Engineer: The target is NADH dehydrogenase from Bacillales, with this sequence: MAKKKFVYFVSLSSNVPYVLKKALKSAEEENEISIFFDLDGARVLDKRYLKIMERTHNIDLQKMMQQALDKGIKFFGCQMNVLIADGLELVEGAELSGVATFLETAYQADAVLTY

The starting minibinder is: NPPGSVVYIPKENRPELGPVLEELLRLAREAEEEAARNPSEAEAKEPYGSRLIDAFLDAARRLN

Folding the sequences together gives this model.
Amino acid sequence: MAKKKFVYFVSLSSNVPYVLKKALKSAEEENEISIFFDLDGARVLDKRYLKIMERTHNIDLQKMMQQALDKGIKFFGCQMNVLIADGLELVEGAELSGVATFLETAYQADAVLTY
Amino acid sequence: NPPGSVVYIPKENRPELGPVLEELLRLAREAEEEAARNPSEAEAKEPYGSRLIDAFLDAARRLN
Repeated sequence: MAKKKFVYFVSLSSNVPYVLKKALKSAEEENEISIFFDLDGARVLDKRYLKIMERTHNIDLQKMMQQALDKGIKFFGCQMNVLIADGLELVEGAELSGVATFLETAYQADAVLTY
Repeated sequence: NPPGSVVYIPKENRPELGPVLEELLRLAREAEEEAARNPSEAEAKEPYGSRLIDAFLDAARRLN
């Protein structure tokens, strides 16, 4: 079976658990997955925010993110000056990236899925 | 469950998308260099990067 390359682009933090679930299922089908977190969605790459979100939403989001990383899913965060100025604690395994990285990755993908 | 949206990037469309990609990459790198020189001004402007991403996805969608 030919493997596909999918790029997820998530801009709302409330959509992240759903995107992670979809991406994990797709990775189990041996697809190559990258997730770009932008705008509000990028907040989930800050460990301080994850602790707050897990307390208020009764979700083990950190575990889901680690499962995704263990499956080889790549995490890219759009750099946000607010997060950097506020002392960003980046999730280990995630990369800060810009628009150029997204464009290059998307061009090589089979599909881009936005949330 | 959020519905999301899908844009397909078939290999057959890469000859048409390649020039679009190169122009958008040039603009993205210029914008990143400008933001590095003037960080406070970059924060005050509309998200130029989001428009570049939308332009790429729109170009890809038109070829689907």

Analyst: Every structure and every effect on binding here is a computational prediction, not a measurement.

Engineer: Would mutating the binder's valine 6 to threonine and phenylalanine 56 to tyrosine change how it binds?

Analyst: Yes, it is predicted to bind more weakly. Tyr56 keeps the old packing against target Leu103, Ala106 and Tyr107, but Thr6 only grazes target Leu113, where valine packs. Added hydroxyls may suit these greasy surfaces poorly.

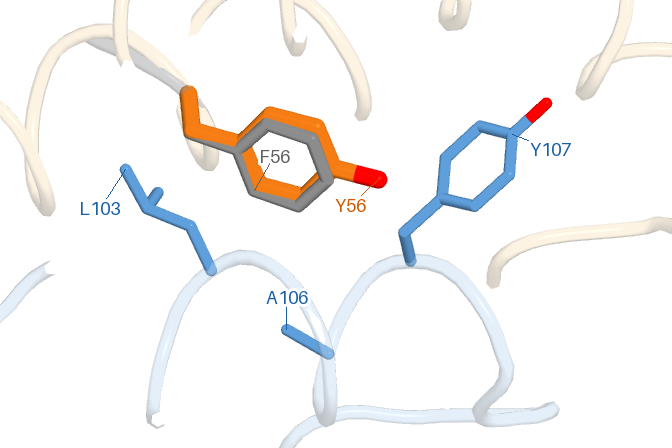
Phenylalanine 56 (gray) to tyrosine (orange), with target Leu103, Ala106 and Tyr107 in blue. Only one of the repeated predictions is pictured each time, with dashes for its possible hydrogen bonds; the description keeps to bonds found in a majority of the models.

Engineer: Would tyrosine 8 to leucine and arginine 29 to methionine compromise the hold?

Analyst: Yes, the modelled hold loosens. Leu8 makes less contact with target Ala111, and uncharged Met29 loses the salt bridge to target Glu104. This variant cannot separate their effects.

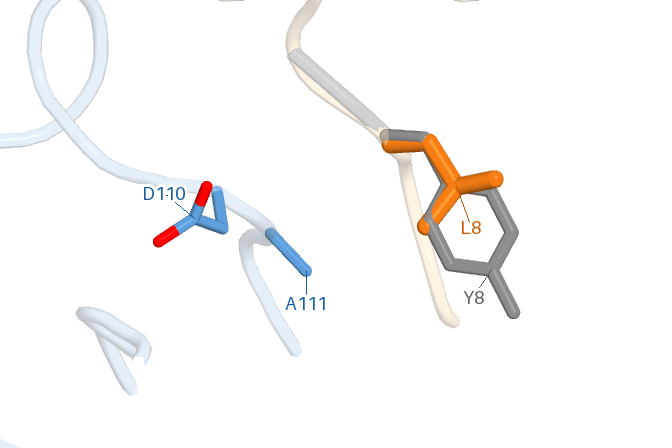
Tyrosine 8 to leucine, beside target Asp110 and Ala111.

Engineer: Do glycine 4 to glutamate, isoleucine 9 to methionine and leucine 17 to glutamine sacrifice strength?

Analyst: Yes, predicted strength falls. Glu4 gains a salt bridge to target Lys22, and Met9 shifts from target Val112 toward Ala106 and Ala109. However, binder positions 14 and 17 stop packing against target Tyr107, which may outweigh those gains.

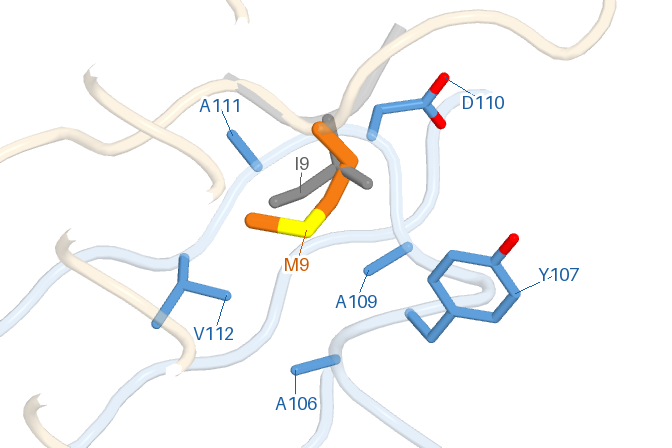
Isoleucine 9 to methionine, near target Ala106, Ala109, Asp110 and Val112.

Engineer: Would arginine 14 to lysine, glutamate 46 to histidine and serine 50 to glutamine alter binding?

Analyst: Yes, predicted binding is stronger, and this becomes the baseline. Lys14, like arginine, hydrogen-bonds to the target backbone around Tyr107, while position 50 stays peripheral. His46 adds a hydrogen bond to target Asp38 and packs against Leu39. Removing a negative charge near that aspartate plausibly helps, though no mutation is isolated.

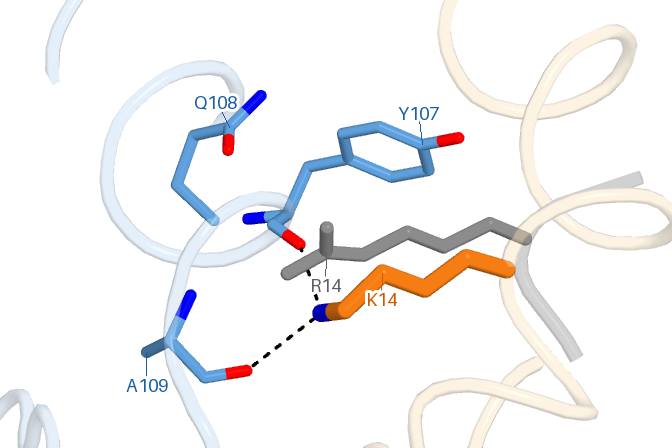
Arginine 14 to lysine, with target Tyr107, Gln108 and Ala109.

Engineer: Would serine 5 to asparagine, glutamate 32 to threonine and isoleucine 53 to threonine loosen that baseline's grip?

Analyst: Yes, a looser grip is expected. Asn5 keeps its backbone bond to target Thr114, but Thr32 loses a faint contact, and Thr53 no longer packs against target Val99. A smaller, polar side chain probably covers that hydrophobic patch less well.

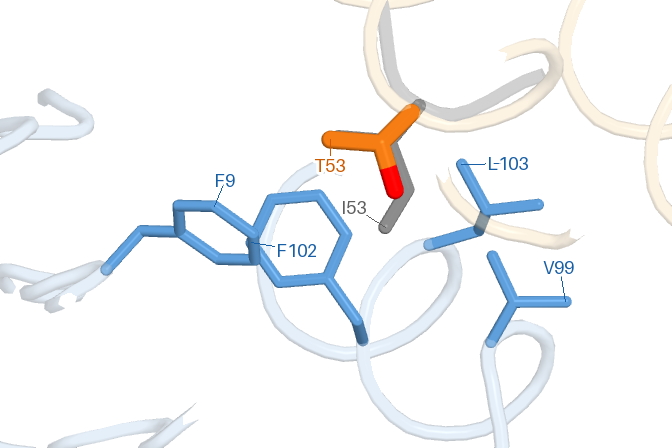
Isoleucine 53 to threonine, with target Phe9, Val99 and Phe102.

Engineer: Do isoleucine 9 to lysine, glutamate 43 to tyrosine and isoleucine 53 to methionine cost strength?

Analyst: Yes, the predicted loss is large. In the baseline, these positions meet target Asp110, Ile84 and the Phe9 patch, respectively. The variant cannot be placed reliably on the target, so there are no new contacts to explain the drop.

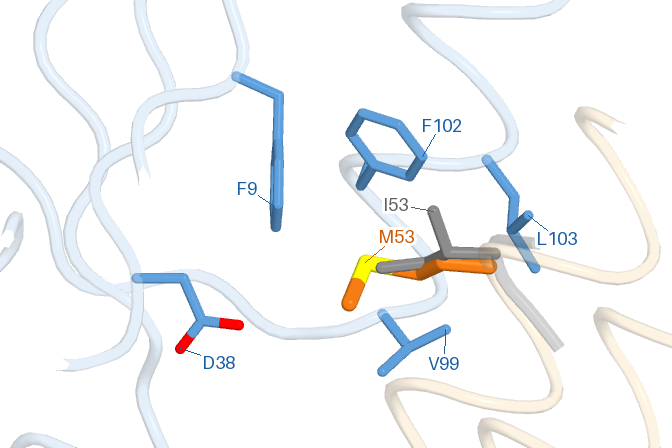
Isoleucine 53 to methionine, with target Phe9, Val99 and Phe102.

Engineer: Would proline 2 to asparagine and leucine 24 to glutamine make a difference?

Analyst: Yes, computed binding weakens. Asn2 gives up proline's packing against target Asn15 and Tyr18, and Gln24 loses a light touch on target Leu103. The binder's Lys14 and Leu17 also shed contacts, so the cost may be spread out.

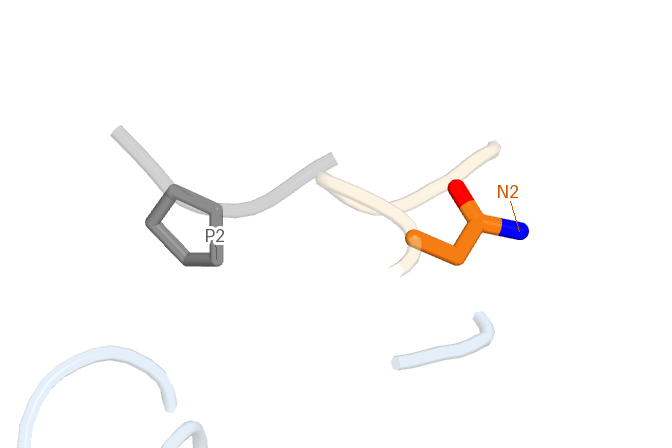
Proline 2 to asparagine, with the old binder overlaid on the new pose.

Engineer: Would valine 7 to tryptophan and glutamate 32 to leucine undermine the hold?

Analyst: Yes, severely, according to the prediction. Trp7 keeps its backbone bond to target Val112 and adds contacts there and at Thr114. But Leu32 finds no steady partner, and the binder's links to target Ala111, Glu104 and Asp38 disappear. The bulky ring may disturb the wider fit.

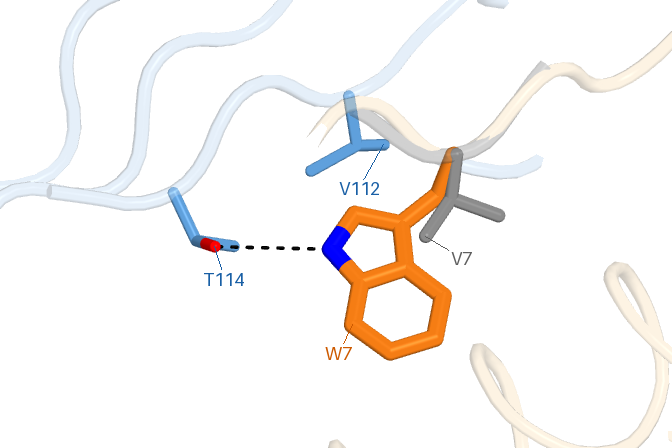
Valine 7 to tryptophan, beside target Val112 and Thr114.

Engineer: Do glutamate 32 to serine, leucine 52 to methionine and isoleucine 53 to lysine sacrifice strength?

Analyst: Yes, predicted strength drops sharply. Ser32 loses a marginal contact, while Met52 still rests against target Val99. Lys53 gains a salt bridge to target Asp38 but lies among Phe9, Val99 and Phe102, where burying a charge could cost more than the bridge repays.

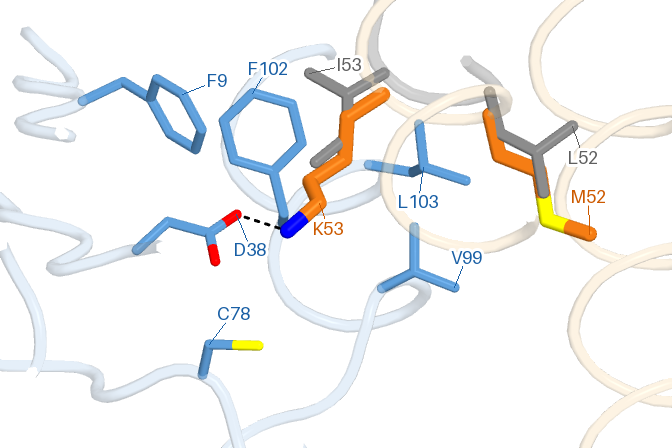
Isoleucine 53 to lysine and leucine 52 to methionine, with target Phe9, Asp38, Val99 and Phe102.

Engineer: Would leucine 21 to tyrosine and glutamate 32 to aspartate change binding?

Analyst: Yes, modelled binding strengthens, and both join the baseline. Tyr21 retains packing against target Leu103 and Tyr107 and adds Glu104. Where glutamate only brushes the target, Asp32 hydrogen-bonds to its Val99 and Ala100 backbone. Aspartate may suit the exposed amides at the start of that helix, though either mutation could supply the gain.

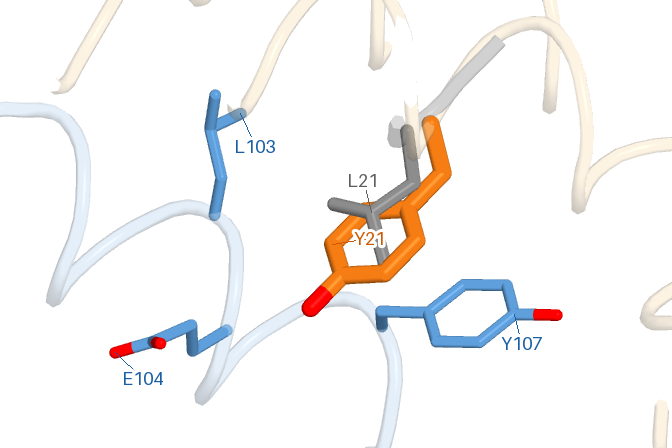
Leucine 21 to tyrosine, with target Leu103, Glu104 and Tyr107.

Engineer: Would valine 7 to glycine, lysine 14 to arginine and aspartate 32 to tyrosine compromise this baseline's hold?

Analyst: Yes, the predicted hold is far weaker, and no trustworthy bound arrangement emerges. Glycine might loosen the strand pairing with target Val112, and tyrosine removes the carboxylate that binds the target backbone, but both explanations are conjecture.

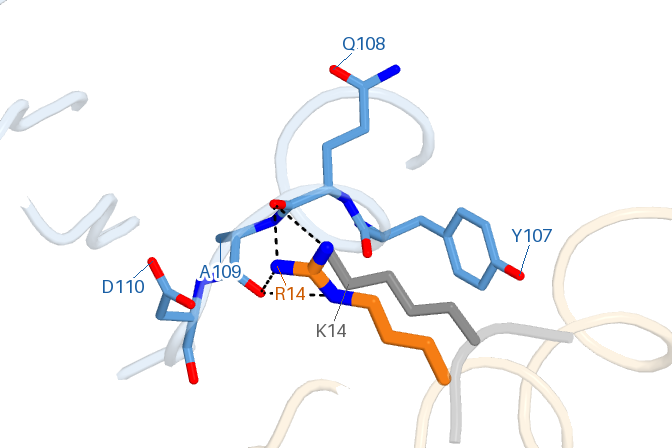
Lysine 14 to arginine, with target Tyr107, Gln108 and Ala109.

Engineer: Do lysine 14 to glutamate, aspartate 32 to glutamate and glutamine 50 to phenylalanine give up strength?

Analyst: Yes, computed strength declines. Glu32 keeps the hydrogen bonds with less packing, and Phe50 settles against target Phe9, but Glu14 disengages from target Tyr107 through Ala109. Backbone carbonyls at that helix end likely prefer a positive hydrogen-bond donor.

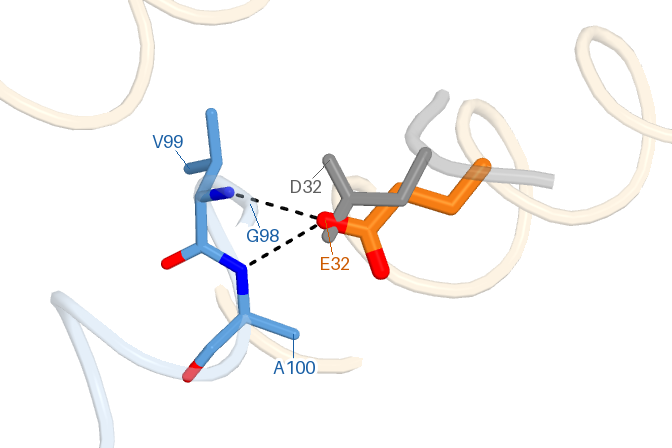
Aspartate 32 to glutamate, beside target Gly98, Val99 and Ala100.

Engineer: Would lysine 14 to threonine and isoleucine 53 to tyrosine affect binding?

Analyst: Yes, weaker binding is predicted. Thr14 loses lysine's contacts, probably being too short to reach. Tyr53 keeps target Phe9 and Phe102 but loses Val99.

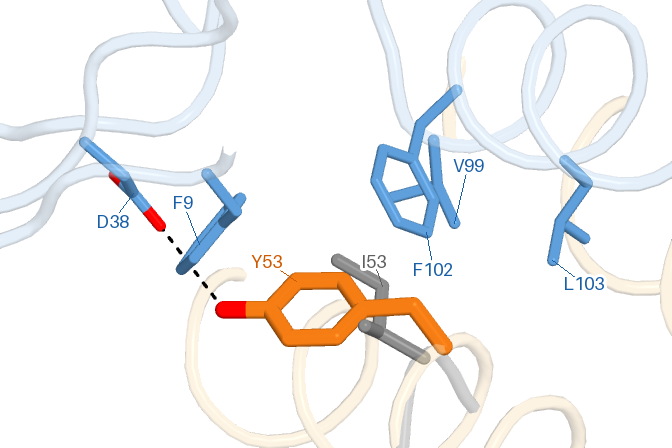
Isoleucine 53 to tyrosine, with target Phe9, Val99 and Phe102.

Engineer: Would valine 6 to isoleucine, tyrosine 8 to proline and glutamate 43 to arginine weaken the grip?

Analyst: Unlikely; the predicted grip stays about the same, and the baseline stands. Ile6 preserves hydrophobic packing against target Leu113. Pro8 only skims target Ala111 and Arg43 leaves target Val82, suggesting those contacts are dispensable.

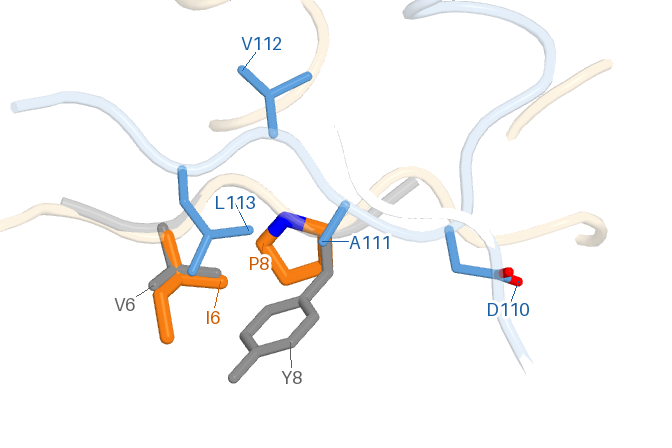
Valine 6 to isoleucine and tyrosine 8 to proline, along target Asp110 through Leu113.

Engineer: Do leucine 25 to phenylalanine, alanine 42 to lysine and leucine 52 to valine cost strength?

Analyst: Yes, modelled strength falls. Val52 packs more closely against target Val99 and Leu103, and Lys42 trades target Asn81 for Met80. Binder positions 25 and 29 both lose target Glu104, and the binder's Lys14 loses hydrogen bonds, which together may explain the decline.

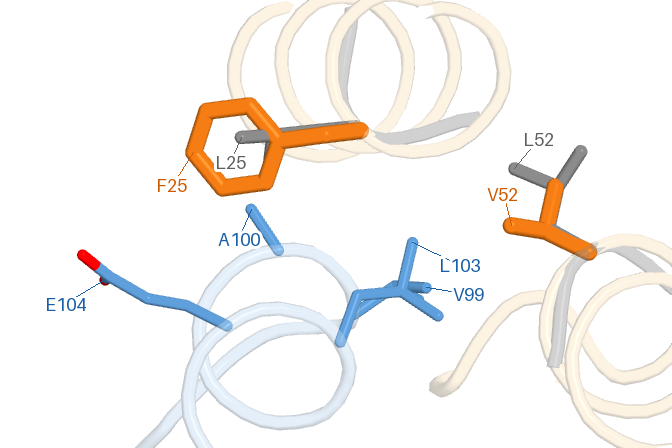
Leucine 25 to phenylalanine and leucine 52 to valine, with target Val99, Ala100, Leu103 and Glu104.

Engineer: Would proline 2 to aspartate, alanine 42 to serine and isoleucine 53 to leucine shift binding?

Analyst: Yes, it is expected to weaken. Asp2 gains polar bonds to target Tyr18, Lys22 and Tyr115. However, Ser42 loses target Asn81, Leu53 loses target Val99, and binder His46 loses target Asp38 and Leu39. Gains at the binder's tip apparently cannot offset losses along its second helix.

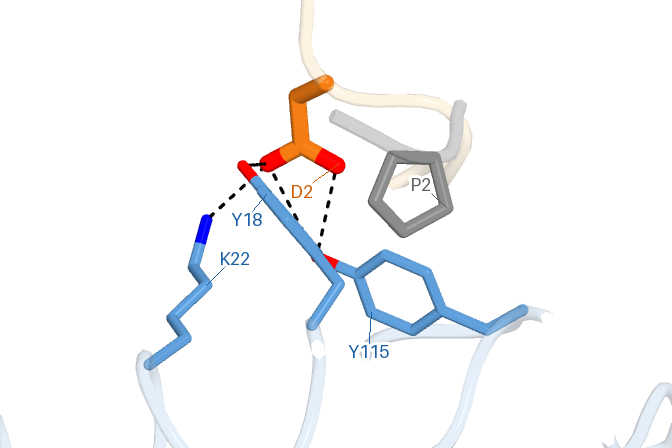
Proline 2 to aspartate, with target Tyr18, Lys22 and Tyr115 and the old binder overlaid on the new pose.

Engineer: Would glycine 4 to aspartate, leucine 25 to tyrosine and arginine 29 to histidine compromise the hold?

Analyst: Probably not; the computed hold is essentially unchanged, so the baseline stays. Tyr25 keeps packing against target Ala100 and Glu104. His29 loses the salt bridge, which either matters little or is offset, perhaps by Asp4's new backbone bond to target Thr114.

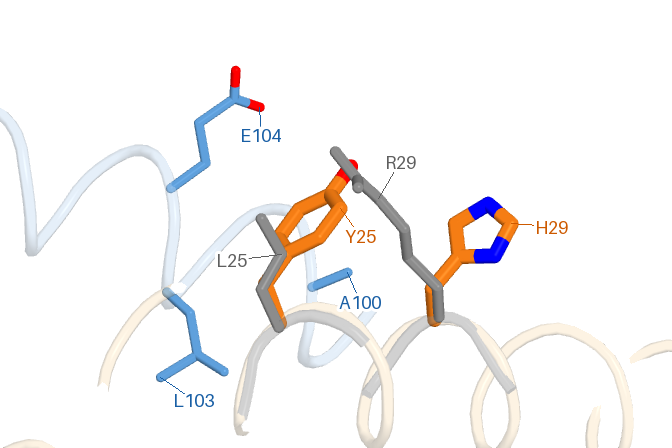
Leucine 25 to tyrosine and arginine 29 to histidine, with target Ala100, Leu103 and Glu104.

Engineer: Do tyrosine 8 to leucine and leucine 24 to alanine sacrifice strength?

Analyst: No, predicted strength is about preserved, though neither is carried forward. Leu8 eases off target Ala111, and position 24 only grazes target Leu103 either way. This hints that methionine 29 contributes to the earlier loss with Leu8, although the baselines differ.

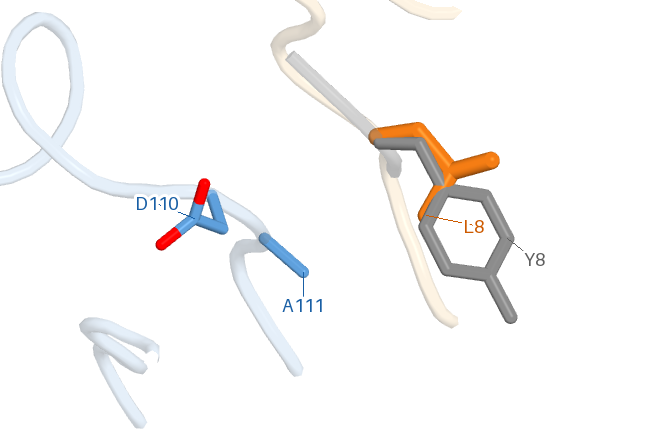
Tyrosine 8 to leucine, near target Asp110 and Ala111.

Engineer: Which design is best overall?

Analyst: The one carrying Lys14, Tyr21, Asp32, His46 and Gln50, predicted to bind far better than the start: NPPGSVVYIPKENKPELGPVYEELLRLAREADEEAARNPSEAEAKHPYGQRLIDAFLDAARRLN

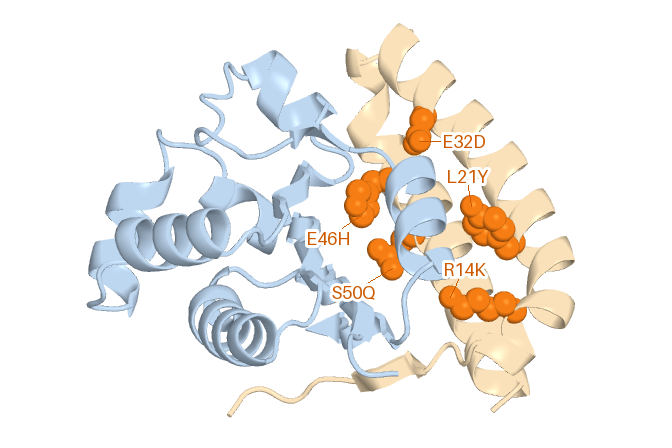
The final complex, with the target pale blue, the binder pale orange and changed side chains as orange spheres.

Engineer: What does this target want from a binder?

Analyst: The predictions favor backbone pairing of binder positions 5, 7 and 9 with target Thr114, Val112 and Asp110, with valine or isoleucine at 6 covering target Leu113. They also favor hydrophobic or aromatic side chains at binder positions 17, 21, 25 and 56 along the target helix bearing Leu103 and Tyr107. That helix's ends suit charged partners: binder Asp32 at its start and Lys14 at its end. Binder Ile53 fits target Phe9, Val99 and Phe102, while binder His46 offers target Asp38 a hydrogen bond.

The predictions disfavor variants that replace the binder's Ile53, put an acidic or short residue at 14, or place glycine or tryptophan at 7, whereas position 8 looks tolerant. Because the mutations come in groups, these preferences are inferences, but they point to preserving the central fit rather than trading it for an extra salt bridge.